The RCK N-terminal domain of YugO, a putative potassium channel protein from Bacillus subtilis, posed a problem of mixed chemistry. Leucine, isoleucine and methionine side chains from helix and strands formed a greasy patch, bordered by lysine, arginine and acidic residues. A binder had to cover that hydrocarbon while accommodating the charges around it.

The target sequence was: RDHIILIGWNEKTNRLLKDLQLAAPSKTVVLIDESLTEGPLIENVHFIRGHAADDGTLKRANITEAESVMITADQYKSETDADMLSVLTLLSVKGLNPLAYCIVEILTDRFVTNAERAGANQIIG

The starting nanobody was: DVQLVESGGGLVQPGGSLRLSCAASGRILRRYDIGWFRQAPGKEREFIGAISSVYGTTYYALSEKGRFTISRDNSKNTLYLQMNSLRPEDTAVYYCAALSPLLIRDKSVFYWGQGTLVTVSS

This is the structural model for those sequences.
Amino acid sequence: RDHIILIGWNEKTNRLLKDLQLAAPSKTVVLIDESLTEGPLIENVHFIRGHAADDGTLKRANITEAESVMITADQYKSETDADMLSVLTLLSVKGLNPLAYCIVEILTDRFVTNAERAGANQIIG
Amino acid sequence: DVQLVESGGGLVQPGGSLRLSCAASGRILRRYDIGWFRQAPGKEREFIGAISSVYGTTYYALSEKGRFTISRDNSKNTLYLQMNSLRPEDTAVYYCAALSPLLIRDKSVFYWGQGTLVTVSS
């Protein structure tokens, strides 16, 4: 309960996970990534392989009890396609938990307004 | 060994502006989110905003009304708080802090500065 969901495994989420372990070592983190086969072996970090815009994946991550959700850009897509996926994922997250504090990485100015309207609490990029 | 040193506080008239500075080591600026809190007389410390160490992006408390801007000058290892349109209710001790990452809503502070007093009064 009151866990953090990180969507996307990449250099920045790896660093952020290390910082979270220092700042809040007892905080539960759920990492969602579509392509990673095994998650990091870290106490209080759980891995779910799946597509983050899928309700089933989000429900396995216990989205309704999540405190914060971070959606990072898919590094294997063009910036436009990555931003489109991120906004879709945000809509799925907010649809299942409107109260979640959502941080969304957006790479192009074009999609900033879409992310704001979809309910992003903080946009990074 | 870790020091955050605020400066720039003082007396300012209502409607005025003031820029606070926080000197920190480059290591601290890279390792932690660095930000600002304030404590008005008789009230609890209130988060204002910070810069993410991972993303370099500023973020602000949900209650922040847009009169304050946080910036950083990496060449000088300095964090700034620009305060505009100041009002008497902005009178407080302002603190620089090294704090938990932006994903954690309930902020934990690793290191506090000593504080600098801002008084807004005619």

Residues are numbered sequentially along each chain, not by an antibody scheme. All structures and effects described here were computed, so they are plausible predictions that no experiment has checked.

In the starting model, the binder's CDR3 set Leu103 into the patch, against target Ile4, Leu6, Leu16, Leu20, Met70 and Ile103. CDR2 bridged helical and strand residues, while CDR1 lay at the helical edge. Each candidate was compared with the incumbent, the best design up to that point.

The first candidate, Arg31→Thr in CDR1, scored below the starting design. The arginine had only grazed target Asp19 and Leu22, yet with threonine the binder could not be placed reliably. A long-range attraction to Asp19 may have been lost, but such sparse contacts did not really explain the result.

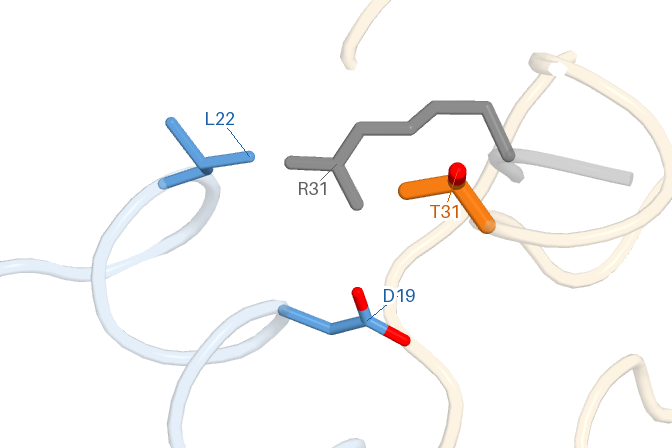
Arg31→Thr is shown with the old side chain in gray, the new one in orange, and target Asp19 and Leu22 in blue. Dashes in these pictures mark polar contacts in a single prediction; the text counts only contacts that most of the models share.

Next door, Arg30→Gln left predicted affinity about the same. Both residues made a backbone hydrogen bond with target Arg15, which suggested that the bond did not need the binder's guanidinium. Elsewhere, binder Ser53 gained a backbone hydrogen bond to Arg15, while binder Leu103 lost contact with target Leu6 and Ile103. The substitution was not kept.

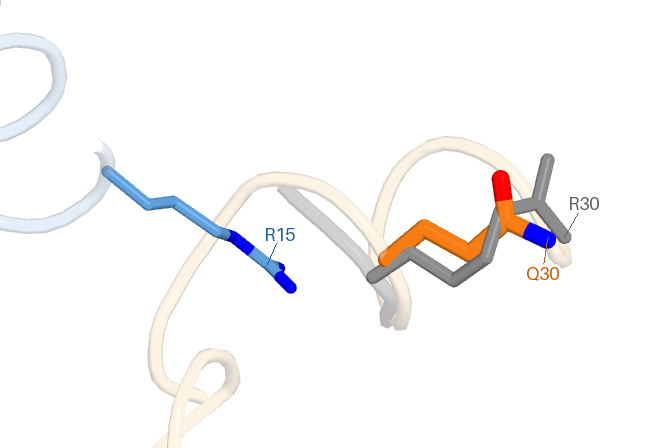
Arg30→Gln is shown beside target Arg15.

Phe110→Leu, in CDR3, was expected to reduce affinity. The phenyl ring had rested on Leu22 and Ala23 of the target helix, and the leucine variant gave no dependable pose. Leucine is also hydrophobic, so the ring's reach and broad face probably mattered. Phe110 stayed.

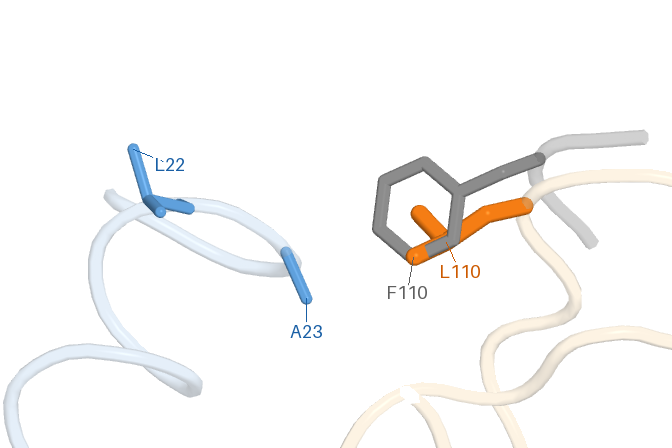
Phe110→Leu appears with target Leu22 and Ala23.

With Val54→Ile in CDR2, predicted affinity was far lower. Valine had nestled against Lys12, Arg15 and Leu16 on one face of the target helix. Isoleucine added just one carbon, yet the binder's placement became uncertain, suggesting that this niche had little room to spare. The starting design remained the incumbent.

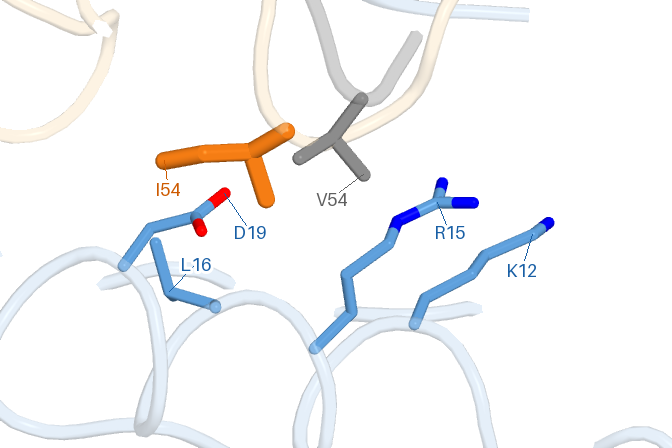
Val54→Ile is drawn with target Lys12, Arg15, Leu16 and Asp19.

The modelled interface improved greatly with Ile104→Pro in CDR3. Isoleucine had touched target Leu20, whereas proline lay against target Glu67 and Tyr101, and the whole pose shifted. Binder Tyr55 gained a hydrogen bond to target Glu105, and binder Arg31 and Tyr59 settled against target Leu22 and Ile124, respectively. In exchange, binder Thr57 left target Ile124, binder Pro101 left target Asp19, and binder Thr58 lost its backbone hydrogen bond to target Gln122. Proline restricts the backbone and sits well against aromatic rings, so it may have favored a loop shape that seated the whole binder better. This candidate became the incumbent.

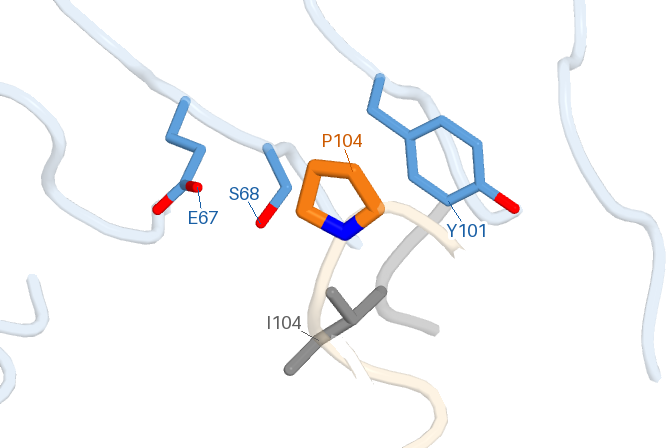
Ile104→Pro is shown with target Glu67, Ser68 and Tyr101, the old binder laid onto the new pose.

On that background, Tyr55→Arg in CDR2 scored far below the incumbent. Tyrosine had contacted target Lys12, Met70, Glu105 and Ile124, with a hydrogen bond to the glutamate. Arginine could in principle have paired with that acid, but no reliable pose emerged. It probably made a poor replacement for the ring against nonpolar neighbors, and its charge may have been unwelcome near Lys12.

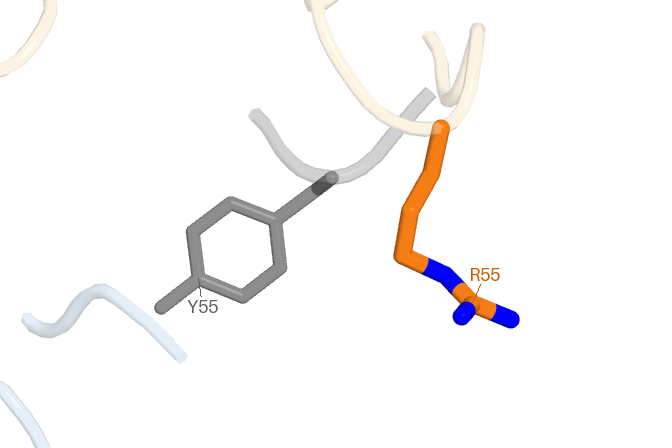
Tyr55→Arg is shown with the old binder superimposed on the new pose.

Tyr55→Ile, at the same position, was expected to hurt severely. It too left the binding geometry unresolved. Isoleucine offered hydrocarbon but neither a flat ring nor a hydroxyl for target Glu105. Together, the two variants suggested that this spot needed both aromatic packing and a polar tip, and Tyr55 was retained.

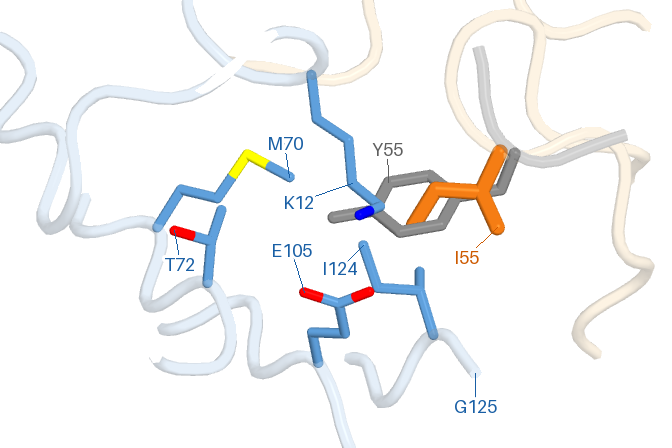
Tyr55→Ile appears among target Lys12, Met70, Thr72, Glu105, Ile124 and Gly125.

The modelled interface deteriorated sharply with Val54→Gly. Glycine removed the side chain that had fitted against target Lys12, Arg15 and Leu16, and the complex could no longer be modelled with confidence. Lost packing was the likely cause, perhaps compounded by a more flexible CDR2.

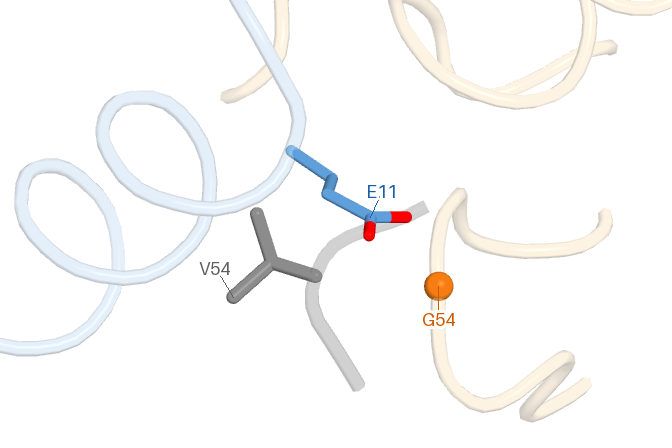
Val54→Gly is shown with target Glu11, the old binder overlaid on the new pose.

In CDR3, Pro101→Trp gave much lower predicted affinity. The incumbent's proline only brushed target Leu16, Ile103 and Ile124, and the tryptophan variant found no convincing placement. Although those neighbors were all hydrophobic, the rigid indole was probably too large for the space between them. The incumbent stood.

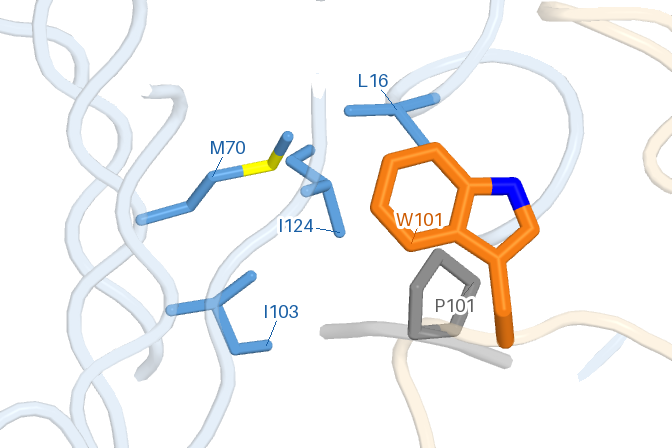
Pro101→Trp is drawn with target Leu16, Met70, Ile103 and Ile124.

Val54→Gln was expected to reduce affinity greatly. A longer, polar side chain replaced the compact one against target Lys12, Arg15 and Leu16, and the pose was again unreliable. With isoleucine, glycine and glutamine all rejected, the simplest reading was a close steric fit, in which valine matched a small nonpolar hollow between the leucine and the stems of the two basic residues.

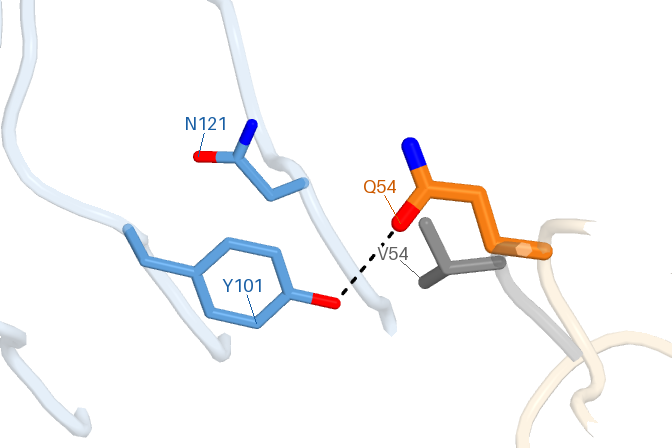
Val54→Gln is shown with target Tyr101 and Asn121, the old binder laid onto the new pose.

Arg105→Pro, in CDR3, scored above the incumbent. Arginine had both leaned on target Tyr101 and hydrogen-bonded to it, while proline kept only the packing. The contacts alone therefore did not explain the gain, though a second consecutive proline may have stiffened the loop in a suitable shape. The substitution was carried forward alongside Pro104.

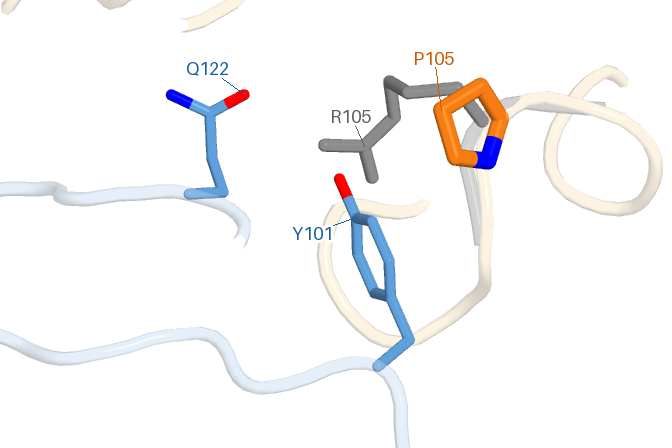
Arg105→Pro appears with target Tyr101 and Gln122.

Pro101→Ile was expected to enhance affinity. In the new incumbent, the proline lay against target Leu16, whereas isoleucine reached Ile103 and Ile124 on the target's strands. A branched aliphatic side chain plausibly complemented that surface without the bulk of tryptophan. This candidate took over as the incumbent.

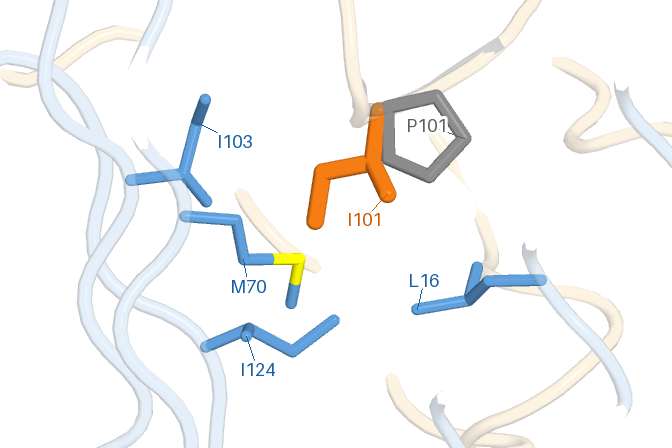
Pro101→Ile is drawn with target Leu16, Met70, Ile103 and Ile124.

Farther along CDR3, Lys107→Tyr scored about level with the incumbent. A salt bridge with target Glu67 became a hydrogen bond to the same residue. Binder Lys65 gained a salt bridge with target Glu116, and binder Ile101 and Leu102 picked up target Met70 and Ile4, respectively, but binder Tyr60 lost its backbone hydrogen bond to target Gln122. The exchanges apparently balanced, and Lys107 stayed.

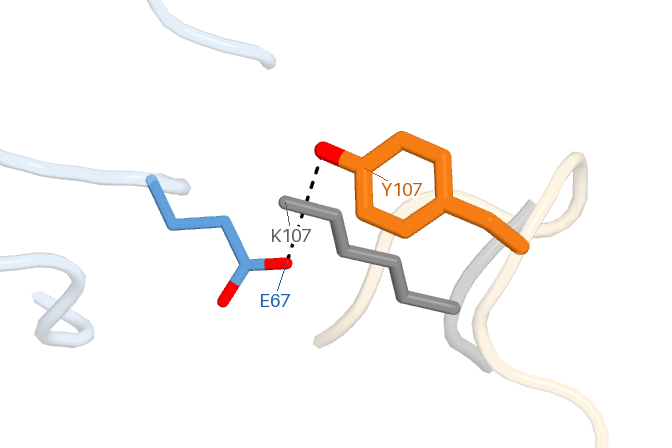
Lys107→Tyr is shown beside target Glu67.

With Tyr32→Asp in CDR1, predicted affinity was lower. Tyrosine had covered target Ala23, which the short aspartate scarcely reached, and binder Phe110 also lost contact with target Ala24. Binder Val54 gained a backbone hydrogen bond to target Arg15 and binder Leu62 met target Ile123, but these evidently did not compensate. A carboxylate was probably ill suited to this small nonpolar surface, and the substitution was dropped.

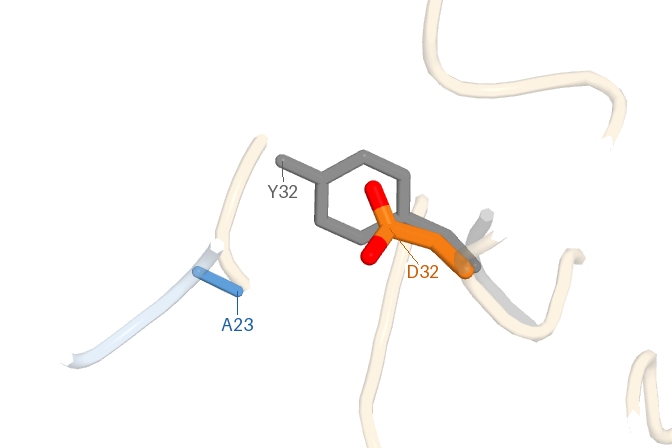
Tyr32→Asp is shown beside target Ala23.

The best design overall was therefore Pro101→Ile/Ile104→Pro/Arg105→Pro. It scored far above the starting nanobody, and its interface was modelled with confidence.

Its sequence was: DVQLVESGGGLVQPGGSLRLSCAASGRILRRYDIGWFRQAPGKEREFIGAISSVYGTTYYALSEKGRFTISRDNSKNTLYLQMNSLRPEDTAVYYCAALSILLPPDKSVFYWGQGTLVTVSS

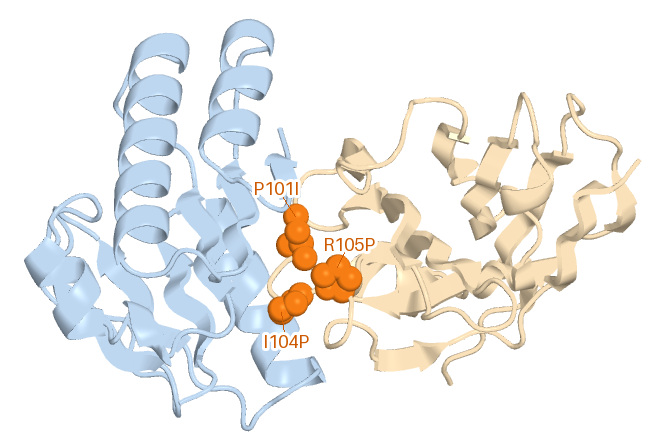
The whole final complex is shown with the target in pale blue, the binder in pale orange, and the side chains of Pro101→Ile/Ile104→Pro/Arg105→Pro as orange spheres.

Against this target, the predictions favored a hydrophobic, proline-containing CDR3. Binder position 101 did best with a medium-sized aliphatic side chain against target Ile103 and Ile124, and positions 104 and 105 with prolines against target Tyr101, the largest gain coming at 104. In the final model, binder Leu102 covered target Leu16, Leu20 and Met70 and made a backbone hydrogen bond to Ser68. That role had initially belonged to binder Leu103, which now rested on target Ile4. Neither leucine was varied, so their importance was inferred from contacts alone.

In CDR2, the predictions favored a valine at 54 against the target helix and a tyrosine at 55, with its ring on target Met70 and Ile124 and a hydrogen bond to Glu105. At the rim they preferred aromatic residues at binder positions 32 and 110, near target Ala23, and arginine over threonine at 31, while tolerating glutamine at 30 and tyrosine at 107. The changes to avoid, by these predictions, were enlarging or removing the side chain at 54, giving up the rings at 32, 55 or 110, and placing something as bulky as tryptophan at 101.